Side-chain replacements in a minibinder against a cysteine-rich domain-containing protein

The target is a cysteine-rich domain-containing protein from Desulfovibrionaceae, possibly one domain of it: MKSTTGKLSDWVVKIACGRDLETQLQEVAATGQHGAPQMLRTMALAANGFAGAPQQADLALVFGCYRPFSTPNILREVAWILGRLGMAHTWLEKENCCGLPLLHQVASEDRPQMVEAAQGFVRGNSKAAAQKGASRLAYCCAGCAHVAKSVDADGDVSHNYILDVLLDALKGQSLRVNPLKVAYFEGCHTSYRRPFPQTSLNWSAYRQFLEGVEGLEVLDVAGGLCCKNQPDRIVAAALDGGVDALVCACSGCTVALRGAGQGKLRVMSYTELLARALGYEPAEL

The starting binder has 66 residues: MRKEEYKQMTAILFKNLDGLFEIILYLRDPETGKSEPVVTNIFKDKELADKYMDMLVSLYKKKLDQ

A model of the two together, with the target as the first chain:
Amino acid sequence: MKSTTGKLSDWVVKIACGRDLETQLQEVAATGQHGAPQMLRTMALAANGFAGAPQQADLALVFGCYRPFSTPNILREVAWILGRLGMAHTWLEKENCCGLPLLHQVASEDRPQMVEAAQGFVRGNSKAAAQKGASRLAYCCAGCAHVAKSVDADGDVSHNYILDVLLDALKGQSLRVNPLKVAYFEGCHTSYRRPFPQTSLNWSAYRQFLEGVEGLEVLDVAGGLCCKNQPDRIVAAALDGGVDALVCACSGCTVALRGAGQGKLRVMSYTELLARALGYEPAEL
Amino acid sequence: MRKEEYKQMTAILFKNLDGLFEIILYLRDPETGKSEPVVTNIFKDKELADKYMDMLVSLYKKKLDQ
């Protein structure tokens, strides 16, 4: 299979994997992992409190290939929120990459074959979750959720972005933060359309939910910006708004915008904001 | 405060605005010169942050040497 042109994101993925696309596909097929050895993933998960998954639960988490390394705080925030809500959950001992990094690199003529591979990876996760008694998978990565919903919509296990699971569980609860002004960046939806023609995530619902959070003032960052292509413009818009933080609905945007901010702007994942609204203190994690 | 540089990699560990230890690792595209952040993490415990930083830097140095 041929990779796409050498855009910045493609080059970064190539360095992270260090190999051509066919070799990356073979490694995911053999190990379930993209970009790092399984042992290092296990160590990273254990360091963040994910050693020894519960044997059974109706809800199983899917962390994604990159979250244990690139945004492990999101995993801790998710676990904290679920624990605060009394929601039993498990995760997969051997999780498969959803295939999104491969789908982003593959040339158009080879995309159907790569979609089939991704479907196999996702169905492997569904089977593993069902063996643990789960009827629902919750994805900590928006891109992974989108792929899974696109390739396995009719499966026995439902595929859910973690925000949908959390917001559903939070219906009817009073949410409050100490007064906080945030810039909100919903994300670049168009990047998901490359492997599939429509969005499968509830982006407007995530924004609407924030209207019910007492003490929260929200400044929306103008649409049409991309955290990969215009991260400095997004950070500048947040800083010009005089905000306490920039909130990202997508984990990839969290990485990109933390990098662009370089500590000059507090960048929070959506899950951090939810945890704060439930009484989480930054030092607890 | 730590900073590690190696070829196209820059990794920093610093105390952030919440007083927590934050790690960011960047890779710089040699053709465009644009740096892309690929890892971020935040820890309360400095010792854990340092260990994670060591693991992370070792991994990316190896990838860049291939």
């Amino acid at each position: 299979m041929k990779s796409t042109t050498g855009k910045l994101s493609d080059w970064v993925v190539k360095i992270a994997c260090g190999r051509d696309l066919e070799t990356q596909l073979q490694e995911v097929a053999a190990t379930g992992q993209h970009g790092a050895p399984q042992m290092l993933r296990t160590m990273a998960l254990a360091a963040n409190g994910f050693a020894g998954a519960p044997q059974q639960a109706d809800l199983a988490l899917v962390f994604g290939c990159y979250r244990p390394f690139s945004t492990p705080n999101i995993l801790r925030e998710v676990a904290w929120i679920l624990g605060r809500l009394g929601m039993a959950h498990t995760w997969l001992e051997k999780e498969n990459c959803c295939g999104l990094p491969l789908l982003h690199q593959v040339a158009s003529e080879d995309r159907p074959q790569m979609v089939e591979a991704a479907q196999g990876f996702v169905r492997g996760n569904s089977k593993a979750a069902a063996q643990k008694g789960a009827s629902r998978l919750a994805y900590c990565c928006a891109g992974c959720a989108h792929v899974a919903k696109s390739v396995d919509a009719d499966g026995d296990v439902s595929h859910n972005y973690i925000l949908d699971v959390l917001l559903d569980a939070l219906k009817g609860q009073s949410l409050r933060v100490n007064p906080l002004k945030v810039a909100y960046f919903e994300g670049c939806h168009t990047s998901y359309r490359r492997p599939f023609p429509q969005t499968s995530l509830n982006w407007s619902a995530y924004r609407q939910f924030l209207e019910g959070v007492e003490g929260l003032e929200v400044l929306d960052v103008a649409g049409g910006l991309c955290c990969k292509n215009q991260p400095d413009r997004i950070v500048a818009a947040a800083l010009d708004g005089g905000v306490d933080a920039l909130v990202c609905a997508c984990s990839g945007c969290t990485v990109a915008l933390r990098g662009a901010g370089q500590g000059k702007l507090r960048v929070m994942s959506y899950t951090e904001l939810l945890a704060r609204a439930l009484g989480y203190e930054p030092a607890e994690l | 405060m730590r900073k590690e540089e190696y070829k196209q990699m820059t990794a920093i560990l610093f105390k952030n605005l919440d007083g927590l230890f934050e790690i960011i690792l960047y890779l710089r595209d040699p053709e465009t010169g644009k740096s892309e952040p690929v890892v971020t993490n935040i820890f309360k415990d400095k010792e854990l942050a340092d260990k994670y930083m060591d693991m992370l830097v070792s991994l990316y140095k190896k990838k860049l040497d291939q």

The site is broad and chemically mixed. Strand 4 of the binder runs past target S70, V255 and R258, forming a backbone-to-backbone hydrogen bond with S70. Strand 3 reaches target G259, W11 and I15, the binder's helix rests on target L40 and F69, and a binder loop approaches target R266 and R276.

Nothing here is measured in a laboratory; structures and outcomes alike are computed predictions. Each design makes one replacement in the template, meaning the best binder so far, and is compared with it.

1. Consider F43E. It is predicted to help binding greatly. The binder's phenylalanine, on strand 4, only grazes target N48 and R76, whereas the glutamate forms a salt bridge with R76. Elsewhere, binder F14 and Y26 gain contact with target Q262, while binder L27 and Y52 give up some contacts. A likely reading is that a long, polar side chain suits this polar spot better than an aromatic ring with little to rest against. This comparison alone does not show that the negative charge matters. The F43E design becomes the template.

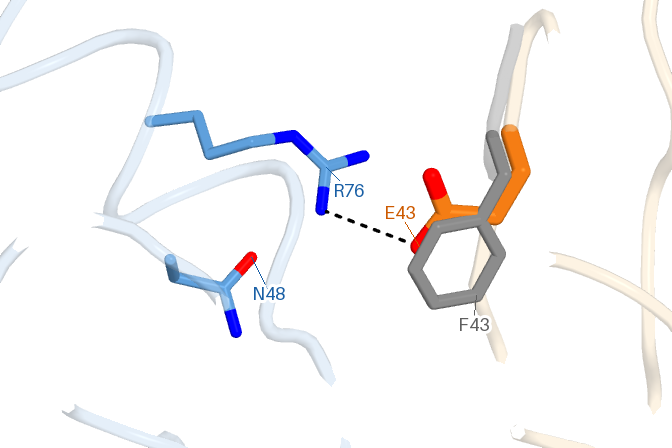
F43E beside target N48 and R76, with the old side chain in gray, the new one in orange and target residues in blue. Throughout, dashed lines are the polar contacts of just the one model drawn; the discussion ignores those that don't recur across predictions.

2. For M55F, the predicted affinity is about level with the template's. The methionine, in the binder's helix, lies against target L40; the phenylalanine lies against target F69 instead. Binder L59 also loses touch with L40. One hydrophobic contact appears to stand in for another, so the ring brings no net advantage, and M55 stays.

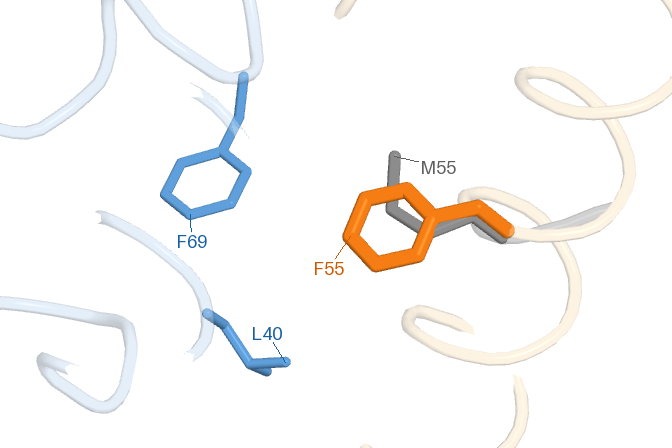
M55F with target L40 and F69.

3. The Y52M variant is expected to bind much less tightly than the template. The tyrosine, also in the binder's helix, makes a hydrogen bond to the backbone of target F69. Methionine has no hydroxyl to donate that bond, and it finds no lasting contact with the target. Farther away, the salt bridge from binder E36 to target K228 disappears. The result suggests that a rigid ring with a polar tip anchors the helix in a way that a flexible, nonpolar chain cannot. Y52 is retained.

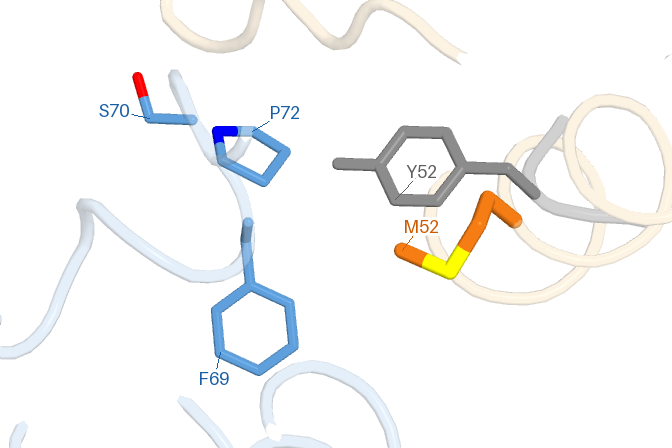
Y52M with target F69, S70 and P72.

4. Computed against the template, T40I is strongly negative for binding. The local contacts do not explain this: on binder strand 4, both threonine and isoleucine keep the backbone hydrogen bond with target S70 and sit against target V255 and R258. The differences lie elsewhere. Binder F14, L17 and D18 lose their packing against target G263, L265 and R266, respectively, although new contacts appear, including a salt bridge from binder E22 to target R258. Isoleucine is larger and lacks a hydroxyl, so it may shift how the binder seats itself. The template keeps T40.

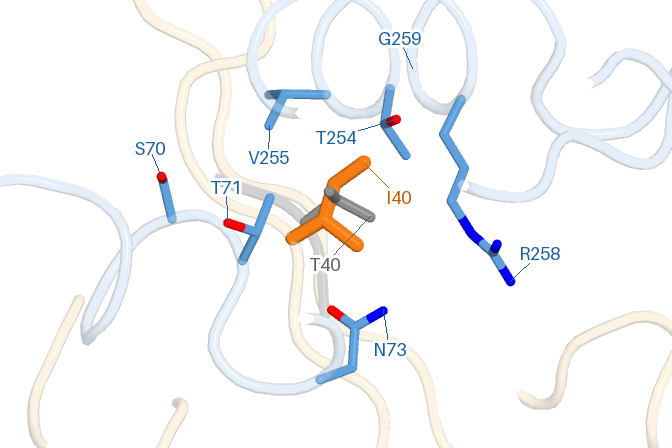
T40I among target S70, T71, N73, T254, V255, R258 and G259.

5. On this prediction, P37A would make binding stronger. The proline, on binder strand 4, touches V255, A256 and G259 of a target helix, while the alanine touches only V255. Meanwhile, binder N41 gains a hydrogen bond to the backbone of target N73, and binder L27 moves from target W11 to V12. Less contact at the replaced position can therefore accompany a better design. A small side chain may let the strand settle against the helix, and removing the proline ring also relaxes a constraint on the backbone. The template now carries F43E/P37A.

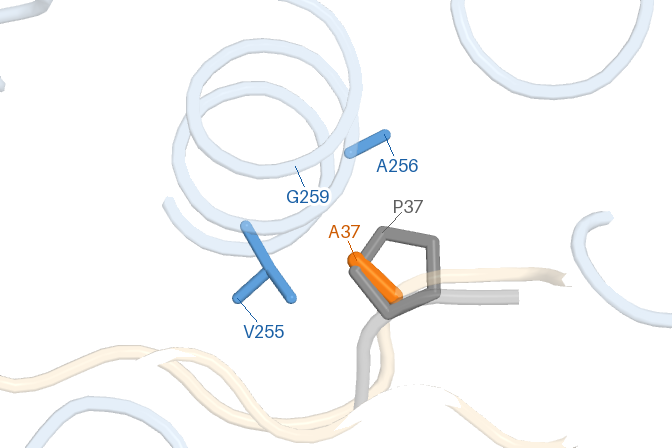
P37A facing target V255, A256 and G259.

6. Consider L27M. It is predicted to leave binding much as it is. The leucine, on binder strand 3, rests on target V12 and I15, but the methionine holds no consistent contact. Binder E36 regains its salt bridge with target K228, which might offset the loss; alternatively, the leucine's packing may contribute little. The replacement is not carried forward.

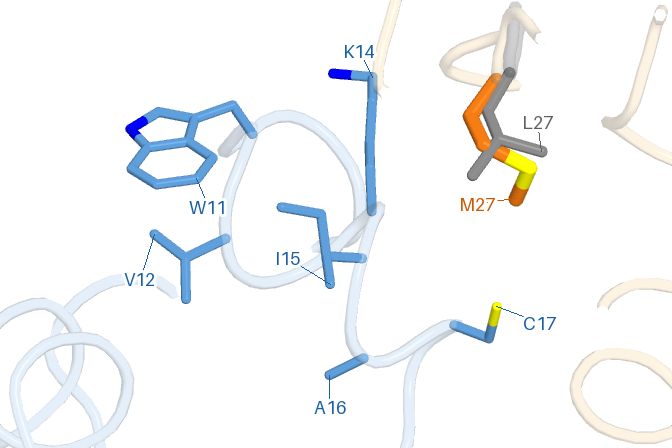
L27M near target W11, V12, I15 and A16.

7. For E43R, the predicted affinity is essentially unchanged. Reversing the binder's charge removes the salt bridge with target R76 and brings like charges close together. The arginine nevertheless lies along R76 and forms a hydrogen bond to the backbone of target A47, and binder I42 gains a backbone hydrogen bond to target N73. This sharpens the reading of design 1. Since either charge serves, the gain there probably comes from exchanging phenylalanine for a long, polar residue, and the salt bridge is only one way of using the position. E43 remains in the template.

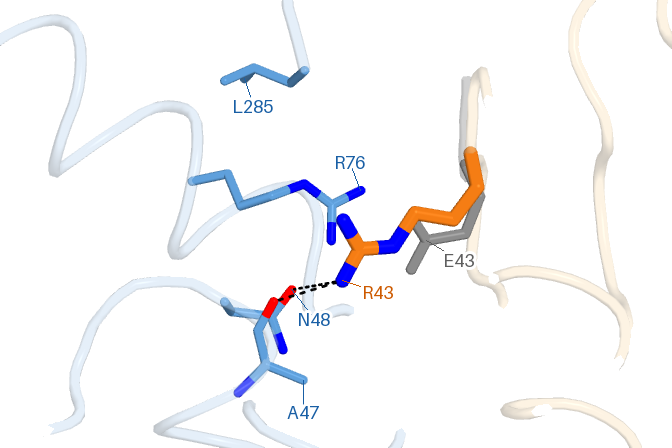
E43R with target A47, N48, R76 and L285.

8. The E36K variant is expected to bind about as tightly as the template. Here the glutamate, on binder strand 4, rests against target L8, while the lysine only brushes target K228 and N229. The salt bridge between E36 and K228 comes and goes in earlier designs, and the tolerance of an opposite charge suggests that little depends on it. The template is unchanged.

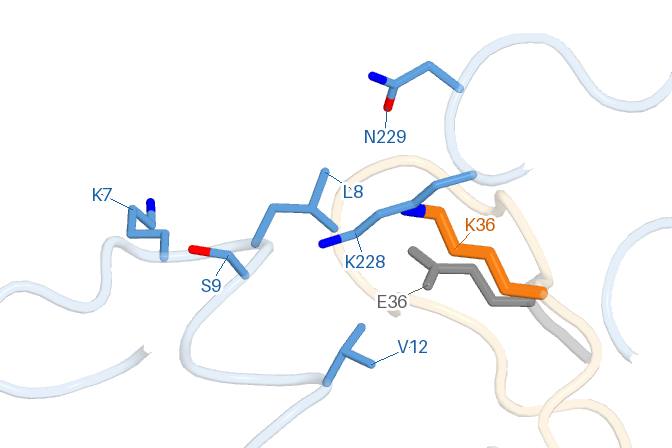
E36K near target L8, V12, K228 and N229.

9. Computed against the template, Q8Y is neutral for binding. Glutamine and tyrosine both lean on target W11 from a binder loop, and no other contact changes. An aromatic ring can pack well against tryptophan, but here it seems to add nothing to what glutamine provides. Q8 stays.

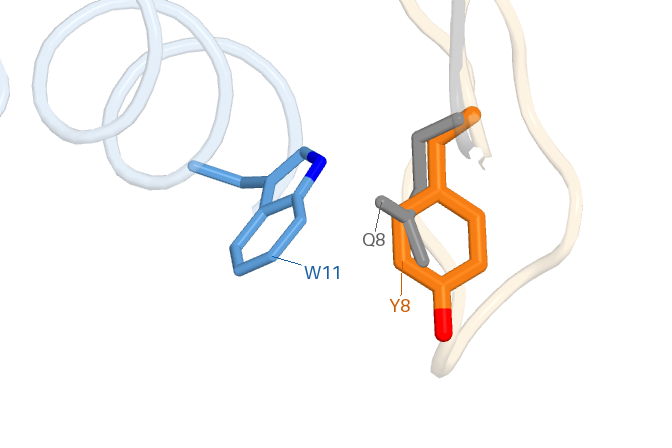
Q8Y beside target W11.

10. On this prediction, A37L would make binding much weaker. The binder's alanine fits against target V255, but with leucine the complex cannot be placed reliably, so no new contacts can be described. Taken with design 5, the result points to a size limit: alanine fares best, proline less well and leucine poorly. The strand probably passes too close to the target helix to admit a large, branched side chain. A37 is kept.

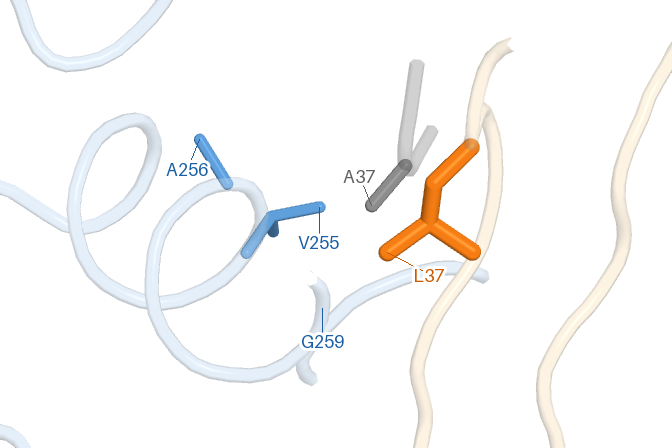
A37L with target V255, A256 and G259.

11. Consider V39A. It is predicted to help binding. Both valine and alanine, on binder strand 4, touch target S70, and the only other change is a lost hydrogen bond between binder N41 and target R76. The contacts thus do not account for the gain. One possibility is that a smaller side chain eases the close approach needed for the neighboring backbone bond between binder T40 and target S70. The template now carries F43E/P37A/V39A.

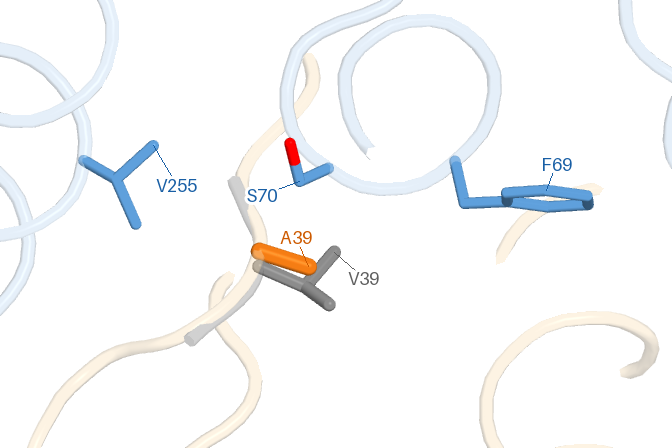
V39A with target F69, S70 and V255.

12. For I24K, the predicted affinity is down. The isoleucine, on binder strand 3, covers target R258 and G259. Lysine stays against R258 and forms a hydrogen bond to its backbone, but no longer covers G259. Binder F14 and L17 also lose packing on the adjacent target loop, at Q262, G263 and L265. The new bond apparently does not repay the lost packing, and a positive charge may be unwelcome beside an arginine. I24 is retained.

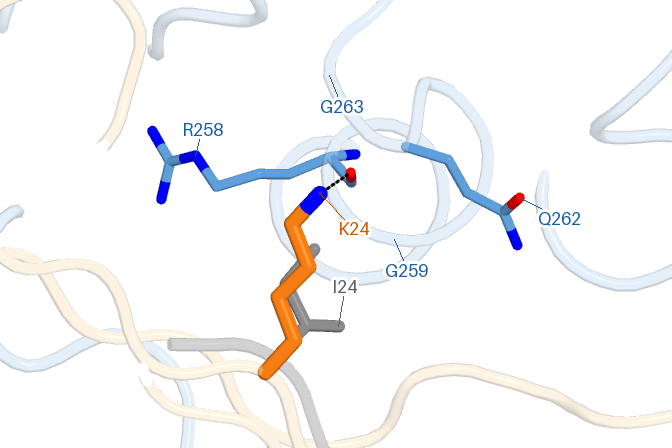
I24K with target R258, G259, Q262 and G263.

13. The I42W variant is expected to bind with roughly the template's strength. The isoleucine, on binder strand 4, rests on target R258. Tryptophan instead reaches target N73 and Y280 and forms a hydrogen bond with target E77, while binder E22 takes up contact with R258. Both residues use their backbone to bond to target R76, which may explain why such different side chains perform alike. There is room for bulk here, but no evident reward, and I42 stays.

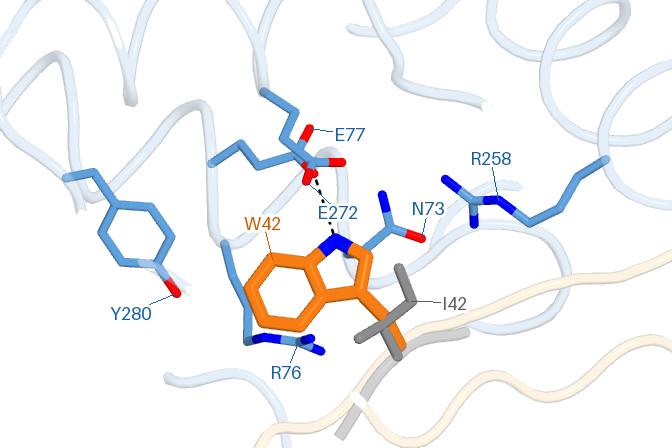
I42W among target N73, R76, E77, R258, E272 and Y280.

14. Computed against the template, L59M is flat for binding. From the binder's helix, leucine and methionine each meet target L40 and F69, and the rest of the interface is undisturbed. This hydrophobic patch seems to accept either nonpolar chain, as they are similar in size. The template keeps L59.

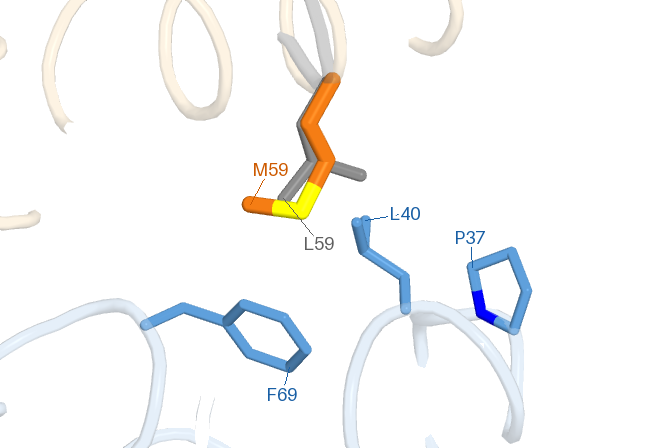
L59M with target P37, L40 and F69.

15. On this prediction, D18Q would make little difference to binding. The aspartate, in a binder loop, forms salt bridges with target R266 and R276 but also sits near the negative charge of target E272. Glutamine keeps only the packing against R266, and binder L17 and L20 lose some contact. Neutralizing the position removes attraction and repulsion together, and the effects may roughly cancel. D18 is kept.

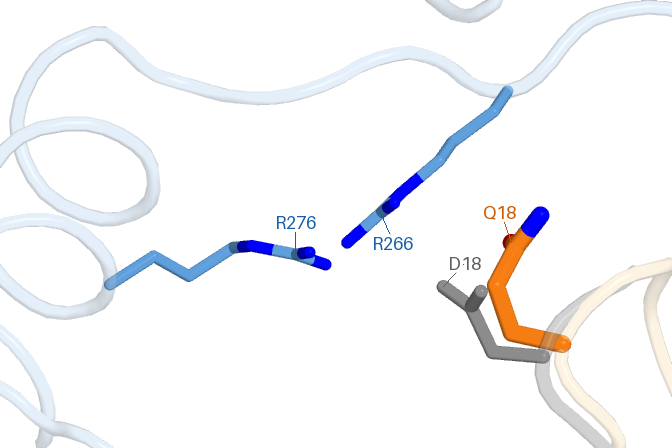
D18Q beside target R266 and R276.

The best design overall is design 11, F43E/P37A/V39A. It has a confidently modelled interface and is predicted to bind far better than the starting binder. Its sequence is: MRKEEYKQMTAILFKNLDGLFEIILYLRDPETGKSEAVATNIEKDKELADKYMDMLVSLYKKKLDQ

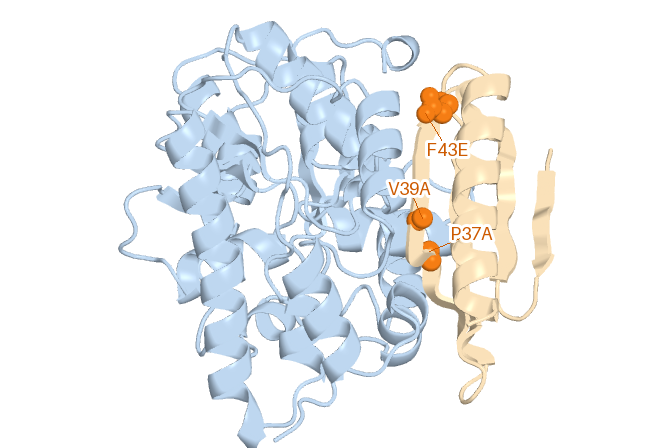
The whole final complex, with the target in pale blue, the binder in pale orange and the side chains that differ from the start as orange spheres.

Against this target, the predictions favor a binder whose strand 4 can lie close to the surface. That calls for alanine at binder positions 37 and 39, facing target V255 and S70, and threonine at 40, where the backbones pair. Binder position 43, beside target R76, favors a long polar side chain of either charge over phenylalanine. Tyrosine at binder position 52 supplies a hydrogen bond to the backbone of target F69, and isoleucine at 24 supplies a nonpolar cover for target R258 and G259.

Binder positions 8, 18, 27, 36, 42, 55 and 59 each tolerate the one alternative tried, though both residues are hydrophobic at 55 and 59, which face target L40 and F69. The predictions argue against added bulk at 37 or 40, loss of the tyrosine at 52 and a positive charge at 24. Overall, they favor a close, uncrowded fit along the strand over larger side chains that merely reach more of the target.